Client: The target is a META domain-containing protein: MDRHQQRKALVAAAVLVPLVAACGSEHAGQRPGSSTVSPEPQVTGTDWRIDSITTHAGTEHPAGTTHLRIDPATGKAGGRLGCNHFSATATVRDGHITLGSPTTTRMMCDASLMRTERTLLGVFNSALKYRIQHDTLTLTCANGTIIQAVPRK

The starting minibinder is: DITIEIIKKIVKIMFKLYEILKKLGEDYYFKYKNKNYEIEIIYSPLERVLYFRYKDKNGNELFILLEGKPGKLILKIQFKGKLYKIIEKV

Here is the predicted structure of the unmutated complex.
Amino acid sequence: MDRHQQRKALVAAAVLVPLVAACGSEHAGQRPGSSTVSPEPQVTGTDWRIDSITTHAGTEHPAGTTHLRIDPATGKAGGRLGCNHFSATATVRDGHITLGSPTTTRMMCDASLMRTERTLLGVFNSALKYRIQHDTLTLTCANGTIIQAVPRK
Amino acid sequence: DITIEIIKKIVKIMFKLYEILKKLGEDYYFKYKNKNYEIEIIYSPLERVLYFRYKDKNGNELFILLEGKPGKLILKIQFKGKLYKIIEKV
């Protein structure tokens, strides 16, 4: 491995980043045809703090920084899954959430945070049935994992 | 080799880039890999984070995270298993 090539690569990557972000000019005035949504709380728009995760191994209560939100304007999901930040596309249809094209930061934290992250990433690999009751979001994975979340303050 | 001086240069660029990306308000993802190194850059407006990862061919990784909070920016640098956290008030 060449020290000069490593230095050049680090500098070059940093320089190249600014150009791509400028392309976001064409979005639009187009409205989705979904104005029939009822006035009850929506799964999108709310920043959900994950309060508990129940698996066959038991229930854990993640650190209070563990959260997920779906932006209704862009269809993007974002959150923090224990240690790392998470981003994905989100499709919300027929009482289900599907997350696609996931990306995560990859920093290292203590073992409990890394376990929480692995559990949630495993759950997010499949469609999640959701229900909202009294401001509590319940997500149910096909493998039986249940996540409960509340609005984050 | 990853040195403190190179890390300082990357951090300066990340502060400038964070301000630009924050104004644009859009997600950004870049990944490049060859036989010698891997680079990954993530910006999330929802999470208010700009993330940089570099991995050399021996598996050594540098992580830099810049996170916006009300009234401050938090910089985290992780290298060789150690985490450095710096808070800058705005």

All structures and binding outcomes here are computed predictions, not measurements.

The first candidate puts isoleucine in place of the binder's Leu17 and lysine in place of Glu47. Does binding go up, go down or stay flat?

Consultant: Far down, by prediction. Helical Leu17 originally touches target Pro18, while the loop residue Glu47 hydrogen-bonds to target His85 and the Gly79 backbone. The candidate has no reliable docked position, so contacts cannot apportion the blame. The starting design remains the template, the best version so far.

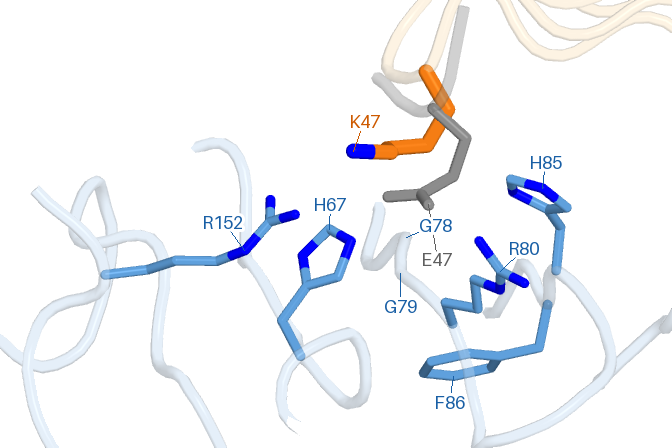
Lysine (orange) in place of binder Glu47 (gray), with target residues in blue, including Gly79, Arg80 and His85. Here and below, any dashes link polar atoms that lie close in one sampled model; the description keeps to bonds found in a majority of the models.

Client: With methionine in place of Arg53, does the binder hold on more or less avidly?

Consultant: More avidly, the prediction suggests. Arg53, on the binder's third strand, lies against target Arg106, positive beside positive. Methionine makes no lasting target contact, so relief of repulsion may help in this setting, as may a new hydrogen bond from binder Asp56 to target Gln6. This becomes the template.

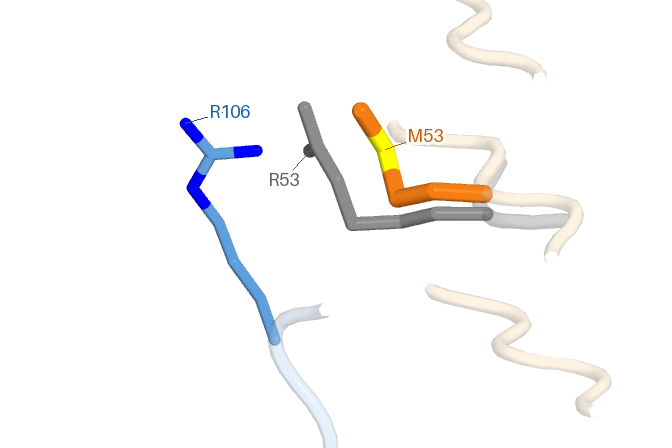
Methionine in place of binder Arg53, beside target Arg106.

Client: Would it bind better or worse with tryptophan in place of Glu40 and glutamine in place of Glu47?

Consultant: Much worse, as modelled. On the second strand, tryptophan still touches target Arg106 but forfeits Glu40's salt bridge to it. Gln47 bonds to the target backbone at Gly79 and Phe86, but loses the hydrogen bond to His85. Either lost acid could matter, and neither swap stays.

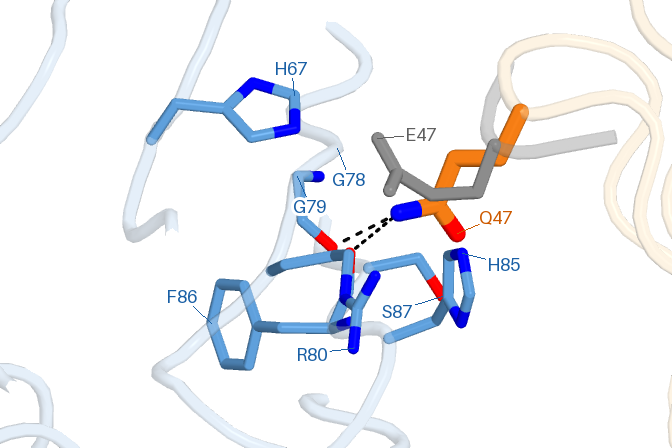
Glutamine in place of binder Glu47, near target Gly79, His85 and Phe86.

Client: Up, down or flat for isoleucine in place of Tyr51?

Consultant: Predicted binding goes sharply down. From the third strand, Tyr51 rests against target Thr105, Arg106 and Met107 and hydrogen-bonds to the Arg106 backbone. Isoleucine gives no dependable complex, plausibly because it lacks both the broad ring and the hydroxyl. Tyrosine stays.

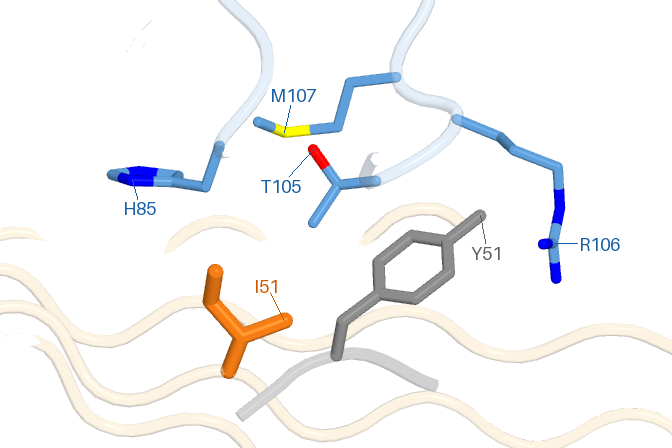
Isoleucine in place of binder Tyr51, with target His85, Thr105, Arg106 and Met107.

Client: Is binding more or less avid with aspartate in place of Asn60?

Consultant: Apparently neither; computed binding looks unchanged. Asn60, on the fourth strand, only grazes target Gln6, and aspartate finds no regular partner. The binder shifts and sheds contacts with target Ala9, Ala14 and Val17 at no evident cost. The template keeps asparagine.

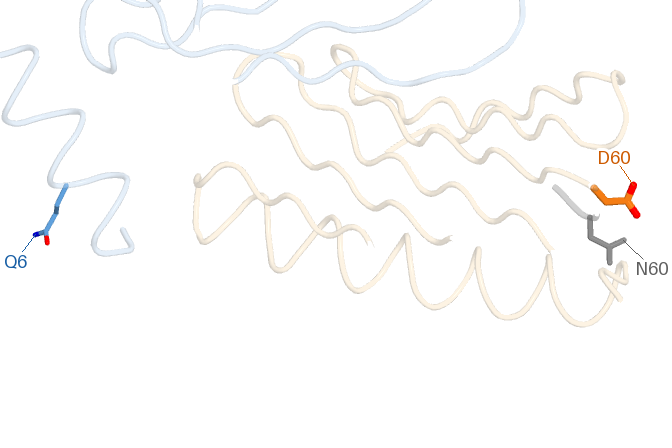
Aspartate in place of binder Asn60, near target Gln6.

Client: Better or worse with phenylalanine in place of Tyr28 and aspartate in place of Glu47?

Consultant: Far worse, in the prediction. Tyr28, on the first strand, touches target Val17 and Pro18, and phenylalanine lets go of both. Asp47 hydrogen-bonds to target His67 and His85 but loses Gly78 and Gly79. Charge without glutamate's reach may be insufficient, though the pairing leaves that open. Both swaps are dropped.

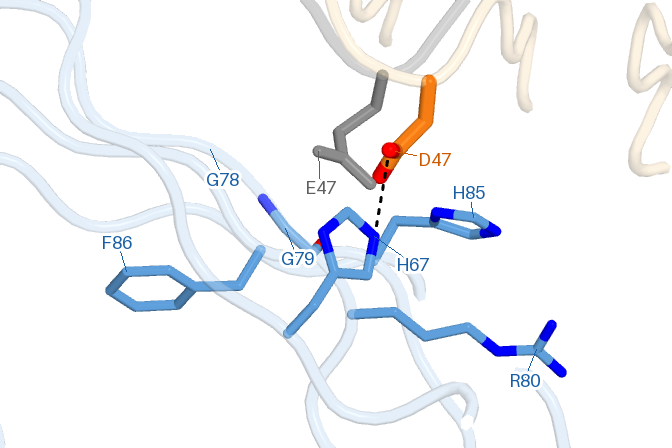
Aspartate in place of binder Glu47, among target His67, Gly78, Gly79 and His85.

Client: Which way does binding move with glutamate in place of Ile6 and tyrosine in place of Gln78?

Consultant: Steeply down, as computed. In the binder's helix, Glu6 gains a salt bridge to target Arg7 but gives up isoleucine's hydrophobic contact with Leu10. On the fifth strand, Tyr78 keeps target Met107 but loses glutamine's packing and backbone hydrogen bond at Met108. The new bridge seems poor compensation, and the template stands.

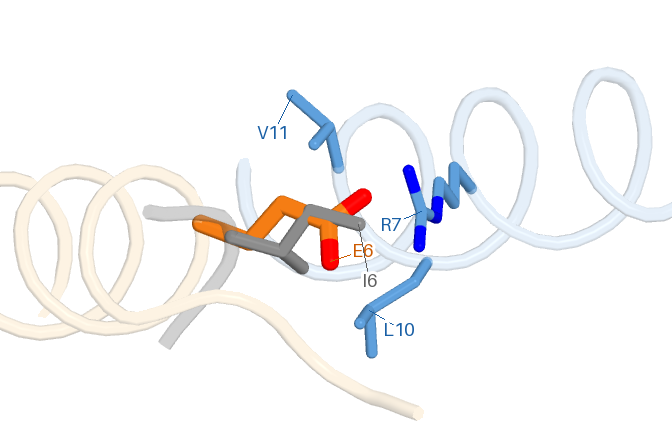
Glutamate in place of binder Ile6, with target Arg7, Leu10 and Val11.

Client: More or less avid with leucine in place of Glu61 and lysine in place of Glu88?

Consultant: More avid, by prediction. Neither glutamate holds the target consistently, nor does Lys88 on the sixth strand. Leu61, on the fourth, brushes target Met108, a suitably nonpolar neighbour, and binder Ile42 picks up target Thr103. These small changes do not fully explain the gain or say which swap earns it. Both enter the template.

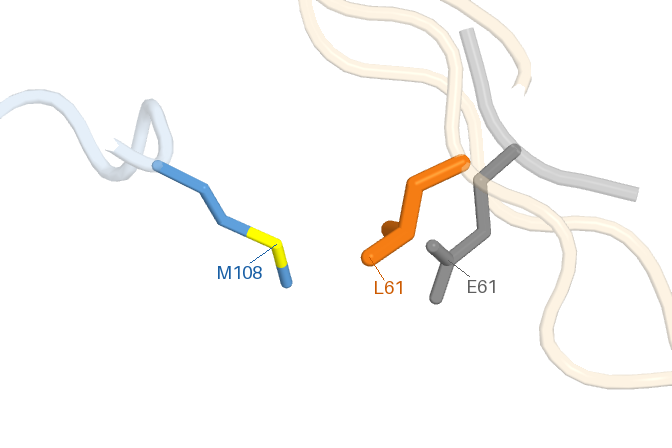
Leucine in place of binder Glu61, beside target Met108.

Client: Would it bind better or worse with arginine back in place of Met53?

Consultant: Neither; it is expected to be similar. Arginine again lies against target Arg106, and binder Glu38 loses its salt bridge to that residue. Methionine's earlier advantage therefore seems to depend on the surrounding design. The template retains Met53.

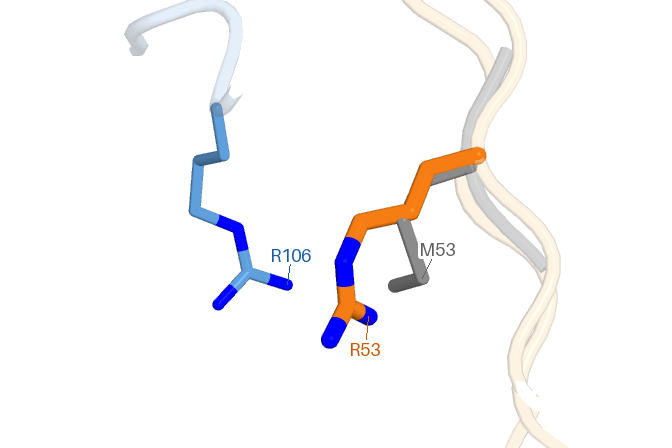
Arginine in place of binder Met53, next to target Arg106.

Client: And lysine in place of Tyr51: up, down or flat?

Consultant: Down a long way in the model, with no trustworthy bound arrangement. A flexible, positive chain probably cannot reproduce the ring's fit against target Thr105 and Arg106, or its well-placed backbone hydrogen bond. Since uncharged isoleucine also fares badly, losing tyrosine looks like the shared cause. The swap is discarded.

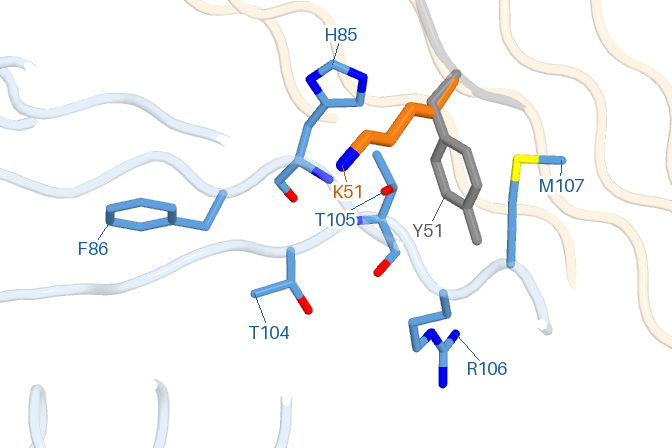
Lysine in place of binder Tyr51, overlaid on the earlier design's pose, near target Thr105, Arg106 and Met107.

Client: Does it bind more or less avidly with asparagine in place of Leu46 and tyrosine in place of Phe63?

Consultant: Much less avidly, the prediction says. The loop residue Leu46 covers target Arg69, Asp71, Ala77 and Gly78, whereas asparagine only skims Asp71 and Lys76. On the fourth strand, Tyr63 keeps phenylalanine's contacts and adds a hydrogen bond to the target's Arg106 backbone. Lost loop packing is a plausible cause, but the binder also shifts and neither swap is isolated. Neither is kept.

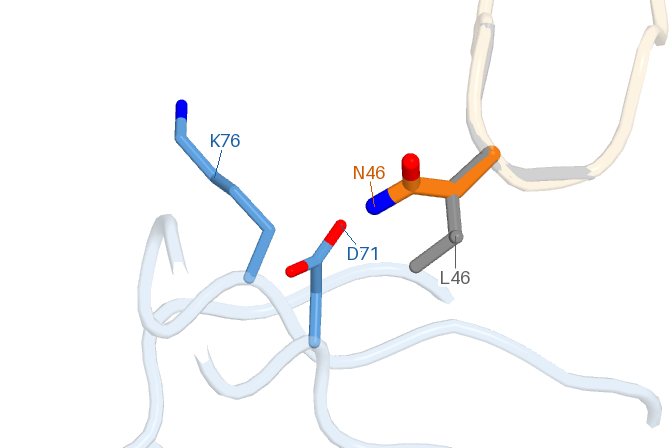
Asparagine in place of binder Leu46, with the old binder overlaid on the new pose, near target Asp71 and Lys76.

Client: Better or worse with tyrosine in place of Phe30 and leucine in place of Ile42?

Consultant: Worse, as modelled. Neither ring at position 30, on the first strand, has a persistent target partner, and both side chains at 42, on the second, touch target Thr103. The contacts leave the decline unexplained, and the template is unchanged.

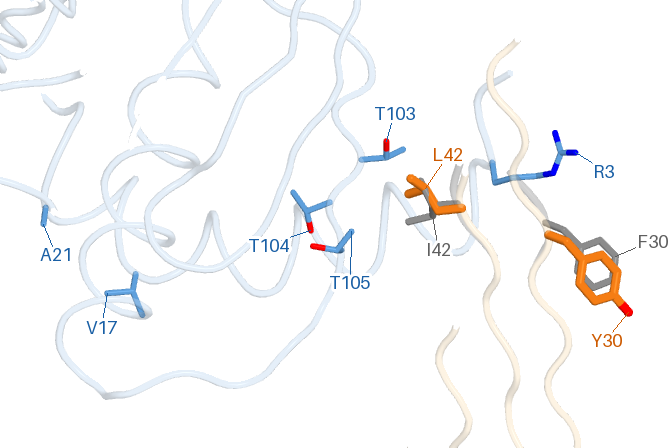
Leucine in place of binder Ile42 and tyrosine in place of Phe30, with target residues including Val17 and Thr103.

Client: Up, down or flat with arginine in place of Met53 and glutamine in place of Phe63?

Consultant: Up, by prediction. Gln63 trades the ring's packing against target Arg106 for a hydrogen bond to its backbone, while still touching Met107. Arg53 again meets the like-charged Arg106, and binder Ser44 gains a bond to target Ser87. Because arginine alone is neutral on this template, glutamine probably drives the gain. Tyr63 makes the same backbone bond in a losing pair, so that bond guarantees nothing. Both swaps carry forward.

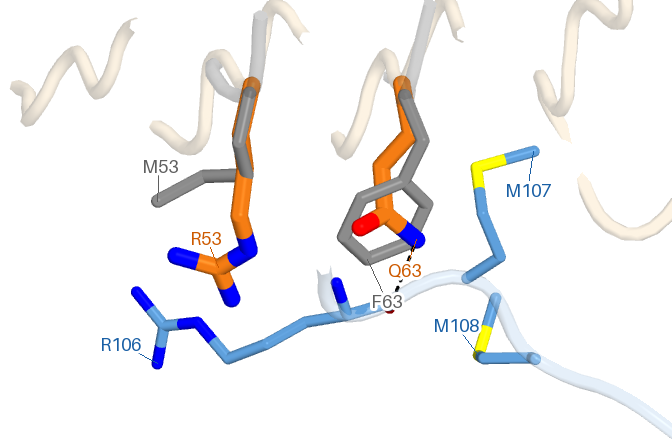
Glutamine in place of binder Phe63 and arginine in place of Met53, with target Arg106, Met107 and Met108.

Client: More or less avid with isoleucine in place of Tyr28 and histidine in place of Glu47?

Consultant: Far less avid, as computed. Position 28 exchanges target Pro18 for Ala21. His47 keeps the local packing and bonds to the target backbone at Gly79 and Phe86, but loses glutamate's hydrogen bonds to target His67 and His85. Those histidines may prefer a carboxylate, although Ile28 could share the blame. The template holds.

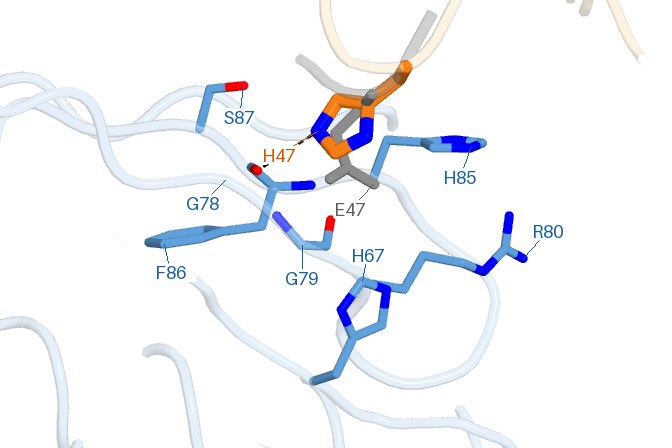
Histidine in place of binder Glu47, among target His67, Gly79, His85 and Phe86.

Client: Would tyrosine in place of Asp1 and histidine in place of Leu46 be better or worse?

Consultant: Worse for predicted binding. At the binder's tip, Tyr1 still touches target Arg3 but cannot form aspartate's salt bridge. His46 leans on target Arg69, giving up leucine's spread across Asp71, Lys76, Ala77 and Gly78. Either loss could contribute, and both swaps are left out.

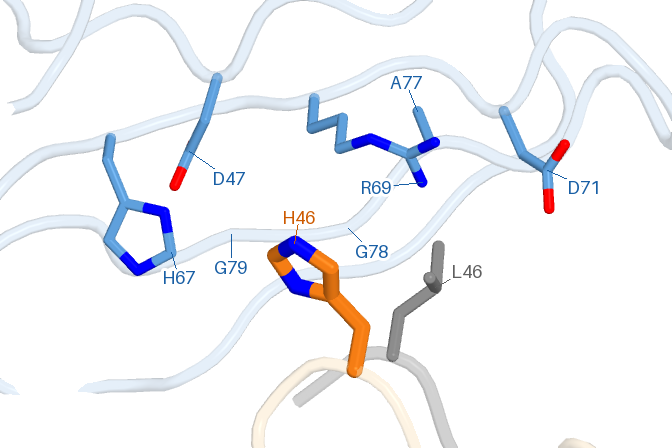
Histidine in place of binder Leu46, near target Arg69, Asp71, Ala77 and Gly78.

Client: Does tryptophan in place of Gln78 send binding up or down, or leave it flat?

Consultant: Far down, in the prediction. Like tyrosine here, tryptophan touches target Met107 but loses the packing and backbone bond at Met108. Binder Tyr51 and Gln63 also lose contact with Met107, suggesting that the bulky ring disturbs its neighbours. Glutamine stays.

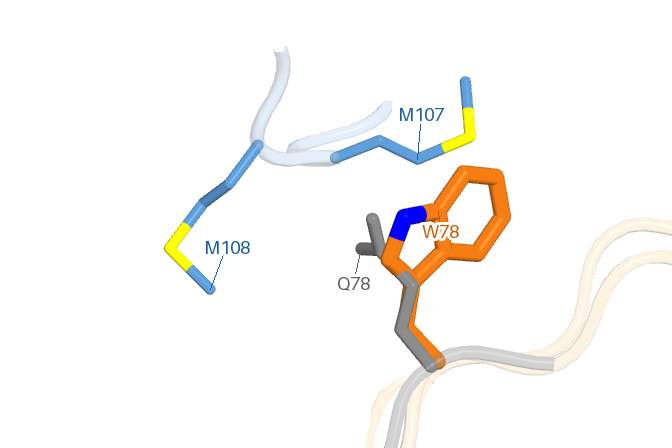
Tryptophan in place of binder Gln78, with target Met107 and Met108.

Client: Which design comes out best overall?

Consultant: The template carrying Leu61, Gln63 and Lys88, with position 53 back at its starting arginine. It is predicted to bind far better than the start, with a confidently modelled interface. Its sequence is: DITIEIIKKIVKIMFKLYEILKKLGEDYYFKYKNKNYEIEIIYSPLERVLYFRYKDKNGNLLQILLEGKPGKLILKIQFKGKLYKIIKKV

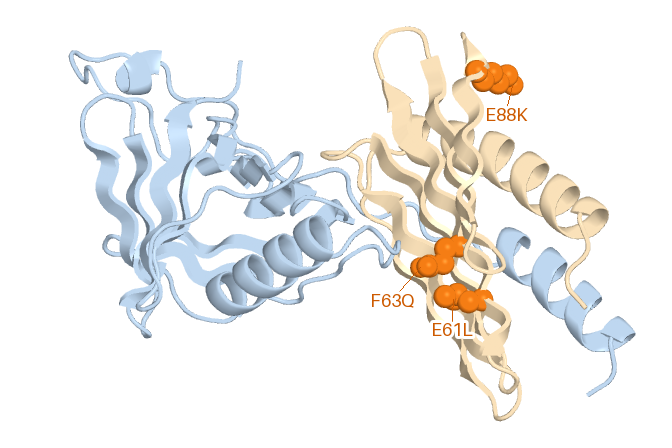
The whole final complex, with the target pale blue, the binder pale orange and side chains that differ from the start as orange spheres.

Client: What does this target want from a binder?

Consultant: The predictions favor side chains that lie against the target's loop from Thr105 to Met108 while hydrogen-bonding to its backbone. Single swaps support binder Tyr51 and Gln78 most clearly, and Gln63 follows the same pattern. Leu61 and Lys88 are favored as a pair, while position 53 accepts methionine or arginine.

Paired swaps suggest the rest, less certainly: glutamate at 47 to reach target Gly79, His67 and His85, leucine at 46 to cover the adjoining strands, tyrosine at 28 by target Pro18, and hydrophobic Ile6 against target Leu10. Acids at binder positions 1 and 40 complement target Arg3 and Arg106.

The predictions argue against replacing Tyr51, putting large aromatics at 78, or making 46 polar. Every candidate that alters Glu47 also fares far worse, even when the negative charge is preserved.